Client: The target is a gamma-glutamylcyclotransferase family protein from Bacillaceae, possibly just one domain of it: MNKTFHVFVYGTLRQHEPNHYLLKKAKCLARQCWTYGVLYDTGFRYPAMVSGTKQRVYGELYEVNEDQLKRLDWLEGYEGEGMANEYDRIIQTVYTDSGTVQAYMYVYSPEKVTTLTEIKSGDWKCHKLSKE

The starting binder is this nanobody: QVQLQESGGGLVQAGGSLRLSCAASEHTFSRLTSGWFRQAPGKEREFVAAIGPSGGSTYYADSVKGRFTISRDNAKRTQYLQMSSLKPEDTAVYYCAARKLKRGGLGEEEFDYWGQGTQVTVSS

Modelled complex:
């Protein structure tokens, strides 16, 4: 009933981004945090990360309920493990000023980024500003 | 190019049930996200429900949650909207829609293919 989940967001779901409305009623646990991975520009006005071990992807951490998680899955095109998903939903460690937490996040598989431009900063908001 | 055709609309009394169907012209429909929008007289077209390509992911507008159920049968290239506990406020032209991208929001601009619409009228 009141089960909650942690979700790390690094792109269009971040504060002041087009899809943030899906998190408007969710509790923000960290406004600045990061996870290991590599960030790419999809060319469609949204980013995608691939999980990794050396580079950082920056974002925000939210606490969501089951219905909110369903809405995020819908936005990201995740239908379930093993399905033909746009993004896969995984659990991975997120690093915040107050410690670490396991959180859901939406990632591409490595084969989907072979032709995409890497965002070396790992920060979608910074990348968008440099393009404007 | 996918063509969509709705059926199953009609007149129903409040509290009643109705099932809408949306038939697709192409087997590639099984790779599309699909859904329903509706437009009441004098109002903008609004989102009703959507279903992912496999049928495992569904999403409903708050106004229809618990009363409407979307489903699909990819072998028949068809998706369905089962409407229950109908209210006069549900009176509208209902449109089937589909899109190529799996990811996206709820706006009608996110959808690529549209049916012609079927009228649902709920009398009090």
């Amino acid at each position: 009933m009141n089960k909650t989940f942690h979700v790390f967001v690094y792109g269009t779901l971040r504060q002041h981004e087009p899809n943030h409305y899906l998190l408007k009623k969710a509790k923000c646990l960290a406004r600045q945090c990061w996870t290991y991975g590599v960030l790419y520009d999809t060319g469609f006005r949204y980013p995608a990360m691939v999980s990794g071990t050396k580079q950082r992807v920056y974002g925000e951490l939210y606490e969501v309920n089951e219905d909110q998680l369903k809405r995020l899955d819908w936005l990201e095109g995740y239908e379930g493990e093993g399905m033909a998903n746009e993004y896969d939903r995984i659990i991975q460690t997120v690093y915040t000023d107050s410690g670490t937490v396991q959180a859901y996040m939406y990632v591409y598989s490595p084969e989907k980024v072979t032709t995409l431009t890497e965002i070396k900063s790992g920060d979608w908001k910074c990348h968008k500003l440099s393009k404007e | 190019q996918v063509q969509l055709q709705e059926s199953g609309g009609g007149l129903v009394q409040a509290g009643g049930s109705l099932r809408l169907s949306c038939a697709a012209s192409e087997h590639t429909f099984s790779r599309l996200t699909s859904g329903w929008f509706r437009q009441a007289p004098g109002k903008e077209r609004e989102f009703v429900a959507a279903i992912g390509p496999s049928g495992g992911s569904t999403y409903y507008a708050d106004s229809v949650k618990g009363r409407f159920t979307i489903s699909r049968d990819n072998a028949k290239r068809t998706q369905y909207l089962q409407m229950s506990s109908l209210k006069p406020e549900d009176t509208a032209v209902y449109y089937c829609a589909a899109r190529k991208l799996k990811r996206g929001g709820l706006g009608e601009e996110e959808f690529d293919y549209w049916g012609q619409g079927t009228q649902v009228t709920v009398s009090s």

Where do they meet?

Consultant: The site combines helical target residues, including Tyr21, Arg71, Trp74, Leu75 and Glu76, with loop residues such as Thr12, Phe44, Tyr46 and Glu79. The binder's CDR1 and CDR2 lie against target Trp74, CDR2 also reaches Glu79, and CDR3 meets the region around Glu76. Numbering is sequential along each chain and follows no antibody scheme. All structures and outcomes here are computed, with no experiment to confirm them. Each variant is compared with the incumbent, the best design so far.

Client: What does Thr33Val + Ser54Val do to the starting binder?

Consultant: It is expected to reduce affinity. In the incumbent, Thr33 in CDR1 rests on target Trp74, while Ser54 in CDR2 hydrogen-bonds to target Glu79 through both backbone and side chain. The variant has no reliable placement. Both edits remove a hydroxyl, and losing the one beside Glu79 may matter, but their effects cannot be separated.

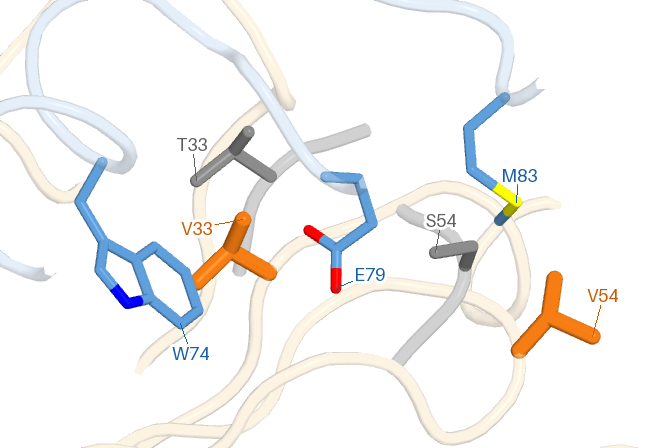
Thr33Val + Ser54Val near target Trp74, Glu79 and Met83, with old side chains in gray, new ones in orange and target residues in blue. Dashes in these pictures mark polar contacts in a single prediction; some don't hold up in repeat predictions, and the text doesn't count them.

Client: And Lys102Glu, in CDR3?

Consultant: A large reduction in affinity is expected. Lys102 donates a hydrogen bond to the backbone of target Ala84, and with glutamate the binding mode becomes uncertain. A carboxylate cannot donate that bond, and it is probably repelled by this acidic stretch of the target, which includes Glu79 and Glu86.

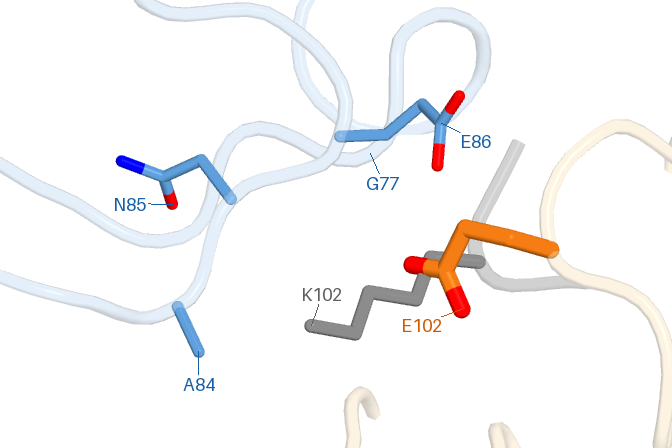
Lys102Glu laid onto the earlier design's pose, with target Gly77, Ala84, Asn85 and Glu86.

Client: What about its neighbor, with Arg103Phe?

Consultant: That is expected to reduce affinity sharply. Arg103 forms a salt bridge with target Glu76, hydrogen-bonds to Thr12 and lies against Tyr46, Glu86 and Tyr87. No dependable complex emerges with phenylalanine. A ring might suit the target's tyrosines, but it supplies neither the charge nor the hydrogen-bond donors this pocket appears to need.

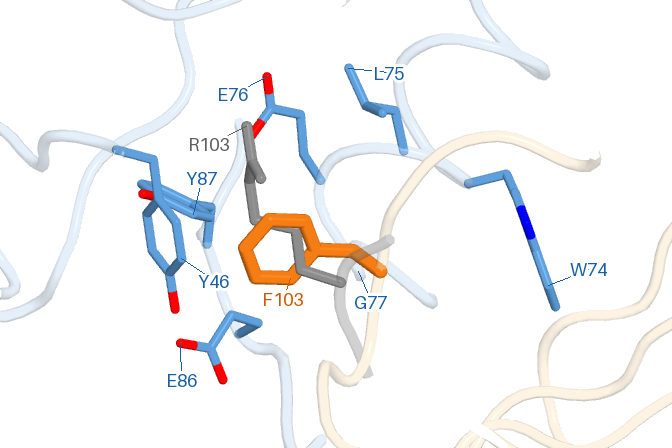
Arg103Phe among target Tyr46, Glu76, Glu86 and Tyr87.

Client: How does Tyr59Met + Lys102Arg fare?

Consultant: The pair is expected to enhance affinity greatly, and it becomes the incumbent. In CDR2, Tyr59 lies against target Arg71 and Trp74; methionine keeps those contacts and adds Lys70. Its flexible chain may fit better along their nonpolar parts. Arg102 retains the hydrogen bond to the target's Ala84 backbone and also meets Glu86, keeping a positive charge in acidic surroundings. This variant alone cannot divide the credit.

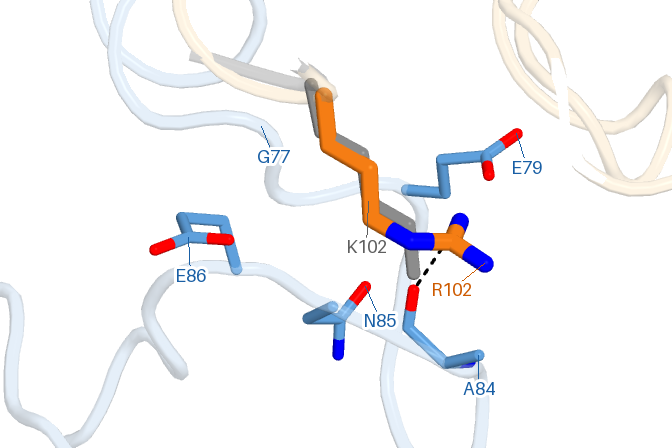
Lys102Arg beside target Glu79, Ala84 and Glu86.

Client: On that background, what comes of Thr33Gly + Gly104Phe?

Consultant: Affinity is expected to fall steeply. The incumbent has Thr33 against target Trp74 and a backbone-to-backbone hydrogen bond between Gly104 in CDR3 and target Leu75. The variant cannot be positioned with confidence. Removing the threonine side chain may leave a gap, while a bulky ring may crowd the close backbone approach. Either could be responsible.

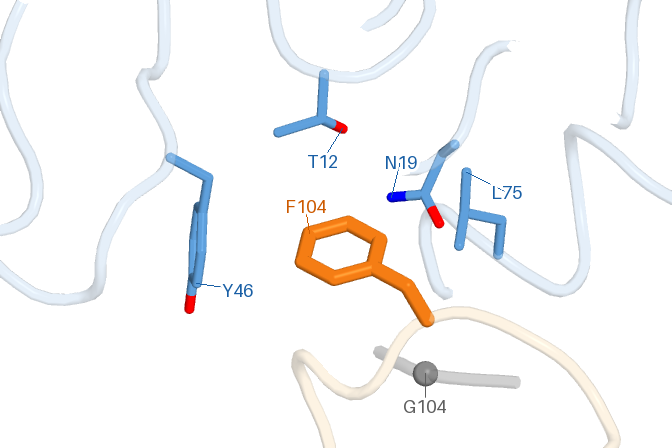
Gly104Phe with target Thr12, Asn19, Tyr46 and Leu75.

Client: How about Gly52Ser + Gly107Leu?

Consultant: This variant is expected to enhance affinity, so both edits carry forward. Position 52 in CDR2 only grazes target Trp74 and Glu79, before and after. In CDR3, Leu107 rests on target Tyr21, where glycine has no lasting contact. Binder Leu101 also meets target Phe44, and Arg102 trades its Ala84 bond for contact with Gly77. Less favorably, binder Asp62 nears the like-charged target Asp67, and Arg103 loses target Glu86. Leucine against aromatic rings is a plausible source of the gain, though neither edit is isolated.

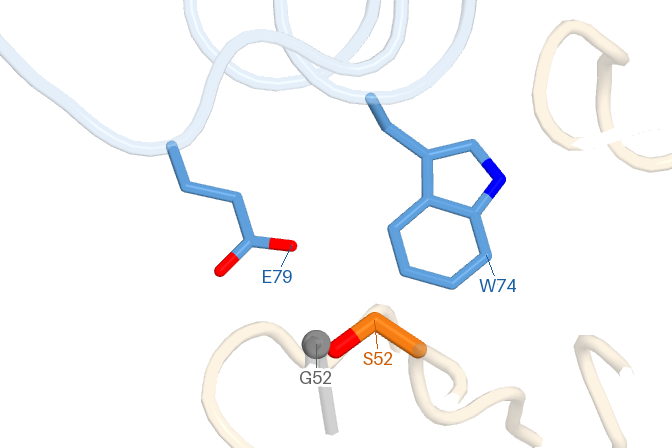
Gly52Ser near target Trp74 and Glu79.

Client: What happens with Arg103Lys + Leu106Arg?

Consultant: Together they are expected to reduce affinity substantially. Arg103 holds its bonds to target Thr12 and Glu76, while Leu106 in CDR3 lies on target Trp74 and hydrogen-bonds through its backbone to Tyr21. The variant finds no trustworthy pose. Lysine keeps the charge but is shorter and lacks arginine's flat bonding group, and the other edit puts charge into a hydrophobic contact. The blame could lie with either.

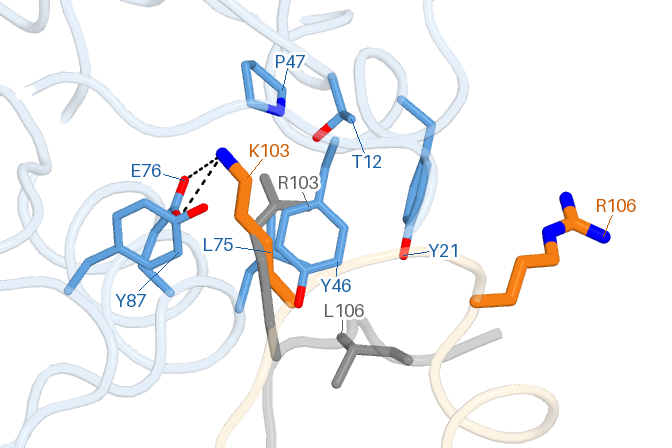
Arg103Lys + Leu106Arg with target Thr12, Tyr21, Tyr46, Glu76 and Tyr87.

Client: Suppose position 59 goes back, with Met59Tyr alone?

Consultant: The reversal is expected to reduce affinity by a wide margin. Tyrosine still touches target Arg71 and Trp74 and even adds a hydrogen bond to Arg71, but it loses methionine's contact with Lys70. This isolates Met59 as valuable in the incumbent. A pliable nonpolar fit along the target helix seems to be worth more than the extra bond.

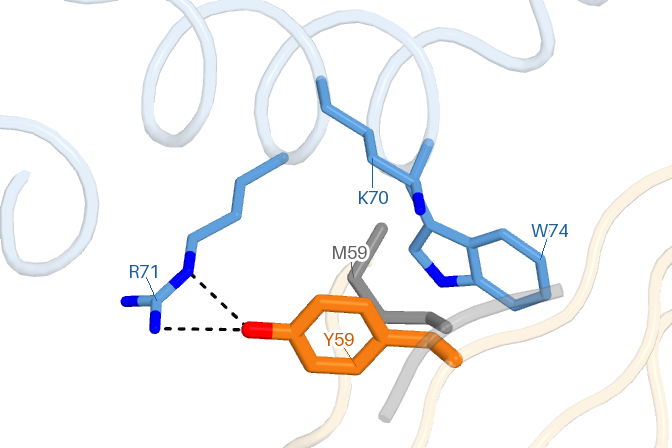
Met59Tyr against target Lys70, Arg71 and Trp74.

Client: And Met59Tyr + Gly105Leu?

Consultant: Here too, a large reduction in affinity is expected. The edits replace Met59, which spans target Lys70, Arg71 and Trp74, and Gly105 in CDR3, which skims target Tyr21, Trp74 and Leu75. The resulting placement is unreliable. Leucine may crowd the loop, but Met59Tyr is costly enough alone that leucine's share is unclear.

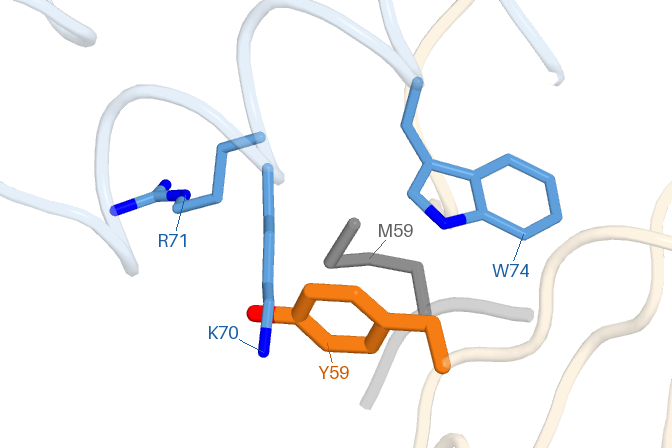
Met59Tyr, from the paired variant, with target Lys70, Arg71 and Trp74.

Client: What does Ile51Lys do?

Consultant: Affinity is expected to stay about the same, and the incumbent stands. Either side chain at this CDR2 position makes only marginal contact with target Trp74, which may explain the tolerance for charge. Elsewhere, binder Gly105 gains a backbone hydrogen bond to target Trp74, Leu106 loses its bond to target Tyr21, and Asp62 moves away from target Asp67.

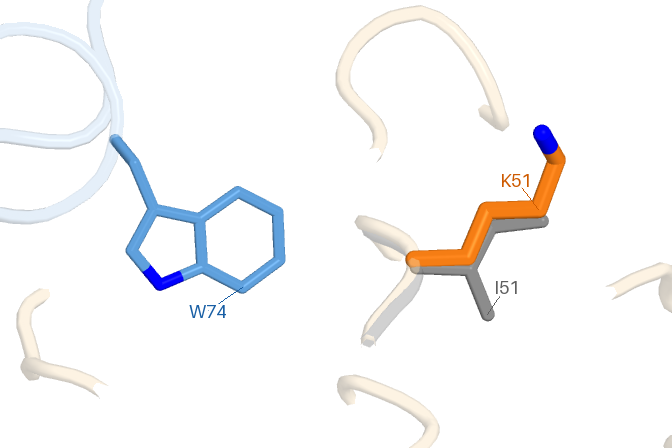
Ile51Lys near target Trp74.

Client: What about Leu106Arg by itself?

Consultant: It is expected to reduce affinity markedly. Leucine covers part of target Trp74, and with arginine there is no credible binding arrangement. Arginine can stack on tryptophan, but this spot apparently prefers a compact nonpolar group, perhaps because target Arg71 is nearby. This edit could account for the loss seen with Arg103Lys + Leu106Arg, so that pair says little about lysine.

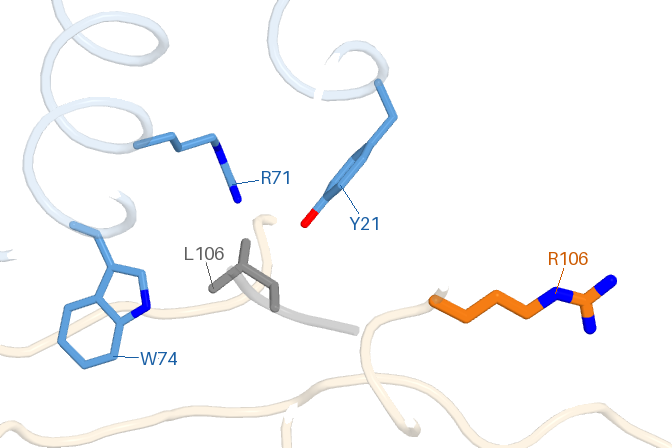
Leu106Arg laid onto the earlier design's pose, with target Tyr21, Arg71 and Trp74.

Client: How does Ser52Leu + Gly105Ile compare?

Consultant: Expect it to reduce affinity heavily. Both positions go from glancing contact to firmer packing: Leu52 against target Trp74 and Glu79, and Ile105 against Tyr21. Binder Ser54 and Arg102 also gain hydrogen bonds, to target Glu79 and Ala84 respectively. However, binder Ser57 leaves target Trp74 and Met59 leaves Lys70. The added bulk may push the binder out of a better fit, though which edit does so is unresolved.

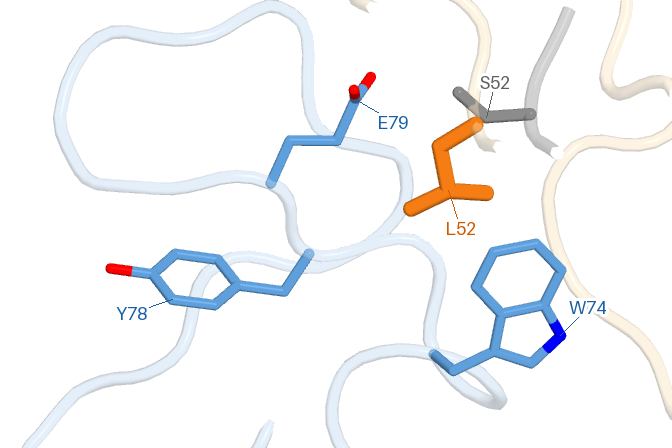
Ser52Leu beside target Trp74, Tyr78 and Glu79.

Client: What is the effect of Leu101Gly + Arg103Lys?

Consultant: The combination is expected to reduce affinity. Glycine gives up the CDR3 contact with target Phe44. Lys103 stays among target Tyr46, Glu76 and Tyr87 and touches Glu86, but it lacks arginine's Thr12 hydrogen bond, Glu76 salt bridge and Leu75 contact. Binder Arg102 picks up contacts with target Trp74, apparently without making up the difference. Both edits remove interactions, so the cost cannot be assigned to one.

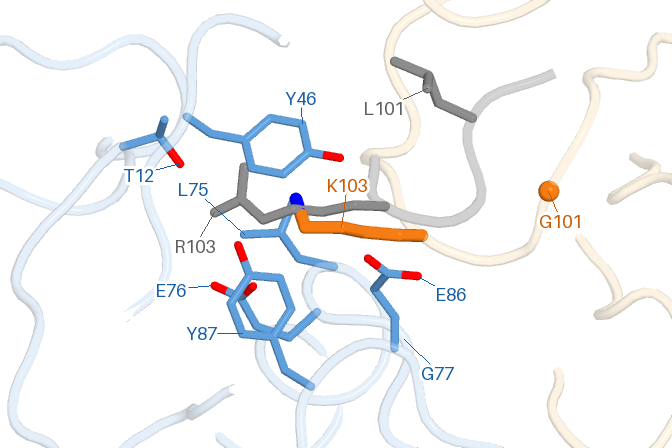
Leu101Gly + Arg103Lys with target Thr12, Tyr46, Leu75, Glu76 and Tyr87.

Client: And Glu110Gln?

Consultant: It is expected to leave affinity essentially unchanged, and it is not kept. Glu110 in CDR3 only brushes target Asn19 and Tyr21, whereas glutamine hydrogen-bonds to Asn19. A bond at the edge of an interface may simply replace one with water.

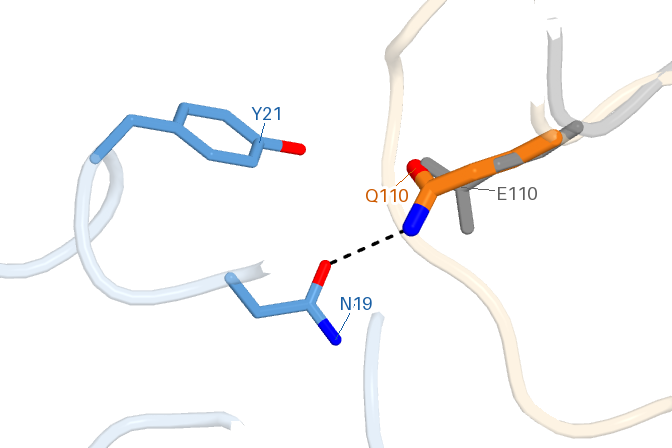
Glu110Gln near target Asn19 and Tyr21.

Client: What about Ile51Thr + Ser54Thr?

Consultant: No appreciable change in affinity is expected, so the incumbent remains. Position 51 still has little contact with target Trp74. Ser54 only grazes target Glu79 in this incumbent, and threonine forms a hydrogen bond to it. Keeping a hydroxyl there seems acceptable, but the bond brings the pair no evident advantage.

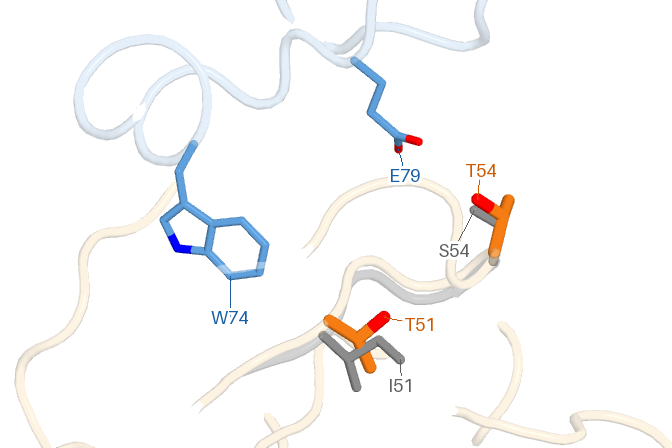
Ile51Thr + Ser54Thr with target Trp74 and Glu79.

Client: How does Gly56Val turn out?

Consultant: This edit is expected to enhance affinity, giving a new incumbent. Glycine at this CDR2 position scarcely reaches target Glu79, while valine lies against both Glu79 and Met83. Neighboring binder Ser57 gains backbone and side-chain hydrogen bonds to Glu79, although Leu106 loses its backbone bond to target Tyr21. Valine probably fills spare room and steadies the loop against the glutamate.

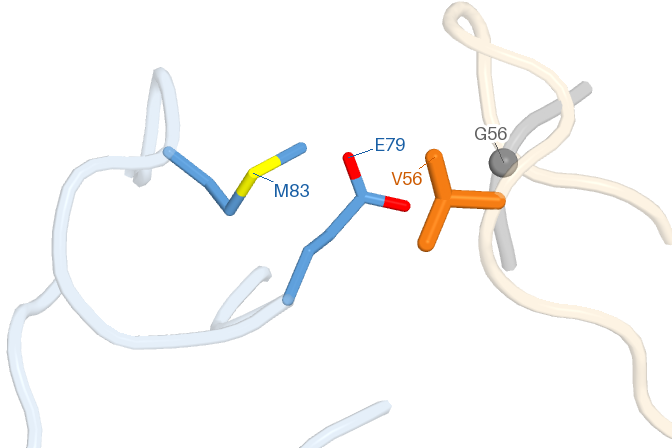
Gly56Val against target Glu79 and Met83.

Client: And Ile51Ser + Arg102Phe?

Consultant: A reduction in affinity is expected. Arg102 now forms a salt bridge with target Glu79 and touches Glu86. Phenylalanine spreads across target Gly77, Glu79, Asn85 and Glu86 but cannot pair with a charge. Ser51, like isoleucine, remains marginal to target Trp74. Since position 51 tolerates other replacements, the lost salt bridge is the likelier cause, though it is not isolated.

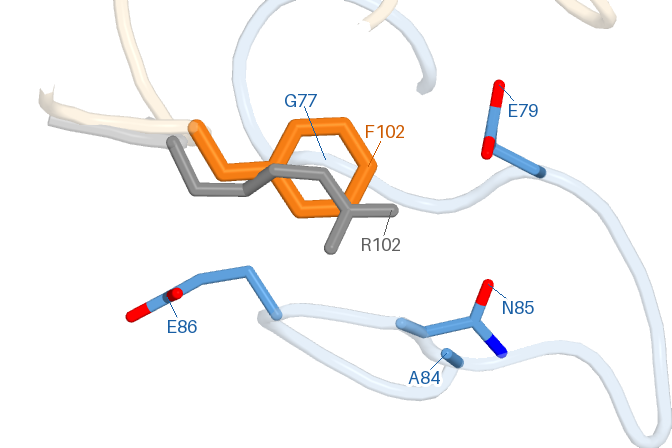
Arg102Phe among target Gly77, Glu79, Asn85 and Glu86.

Client: Which design comes out best overall?

Consultant: The one carrying Gly52Ser + Gly56Val + Tyr59Met + Lys102Arg + Gly107Leu. Its interface is predicted with confidence, and it is expected to have much higher affinity than the starting binder. Its sequence is: QVQLQESGGGLVQAGGSLRLSCAASEHTFSRLTSGWFRQAPGKEREFVAAISPSGVSTMYADSVKGRFTISRDNAKRTQYLQMSSLKPEDTAVYYCAARKLRRGGLLEEEFDYWGQGTQVTVSS

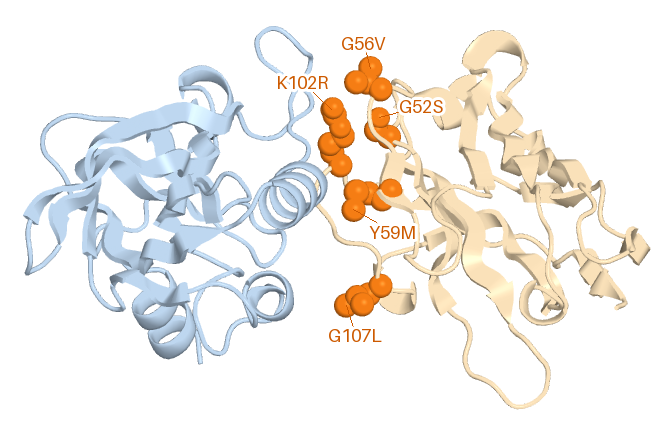
The whole final complex, with the target in pale blue, the binder in pale orange and side chains that differ from the start as orange spheres.

Client: So what does this target want from a binder?

Consultant: The predictions favor nonpolar cover around target Trp74, supplied by binder Thr33, Ala50, Met59 and Leu106, with flexible Met59 also reaching target Lys70 and Arg71. Valine at binder position 56 extends the packing to target Met83. Leucines at 101 and 107 meet target Phe44 and Tyr21, though their individual contributions are less certain.

For the target's acidic residues, the predictions favor positive charge and hydrogen-bond donors. Binder Arg103 pairs with target Glu76 and bonds to Thr12, while Arg102 pairs with target Glu79, which also accepts bonds from binder serines 52, 54 and 57. Binder Gly104 lies close enough to bond to the backbone of target Leu75.

On the binder, the predictions argue against glutamate at 102, phenylalanine at 103, arginine at 106 and tyrosine at 59. They also suggest avoiding phenylalanine at 102 and bulk at 52, 104 and 105, although that evidence comes only from paired edits. Positions 51 and 110 look tolerant, and an added hydrogen bond is not by itself a sign of higher predicted affinity.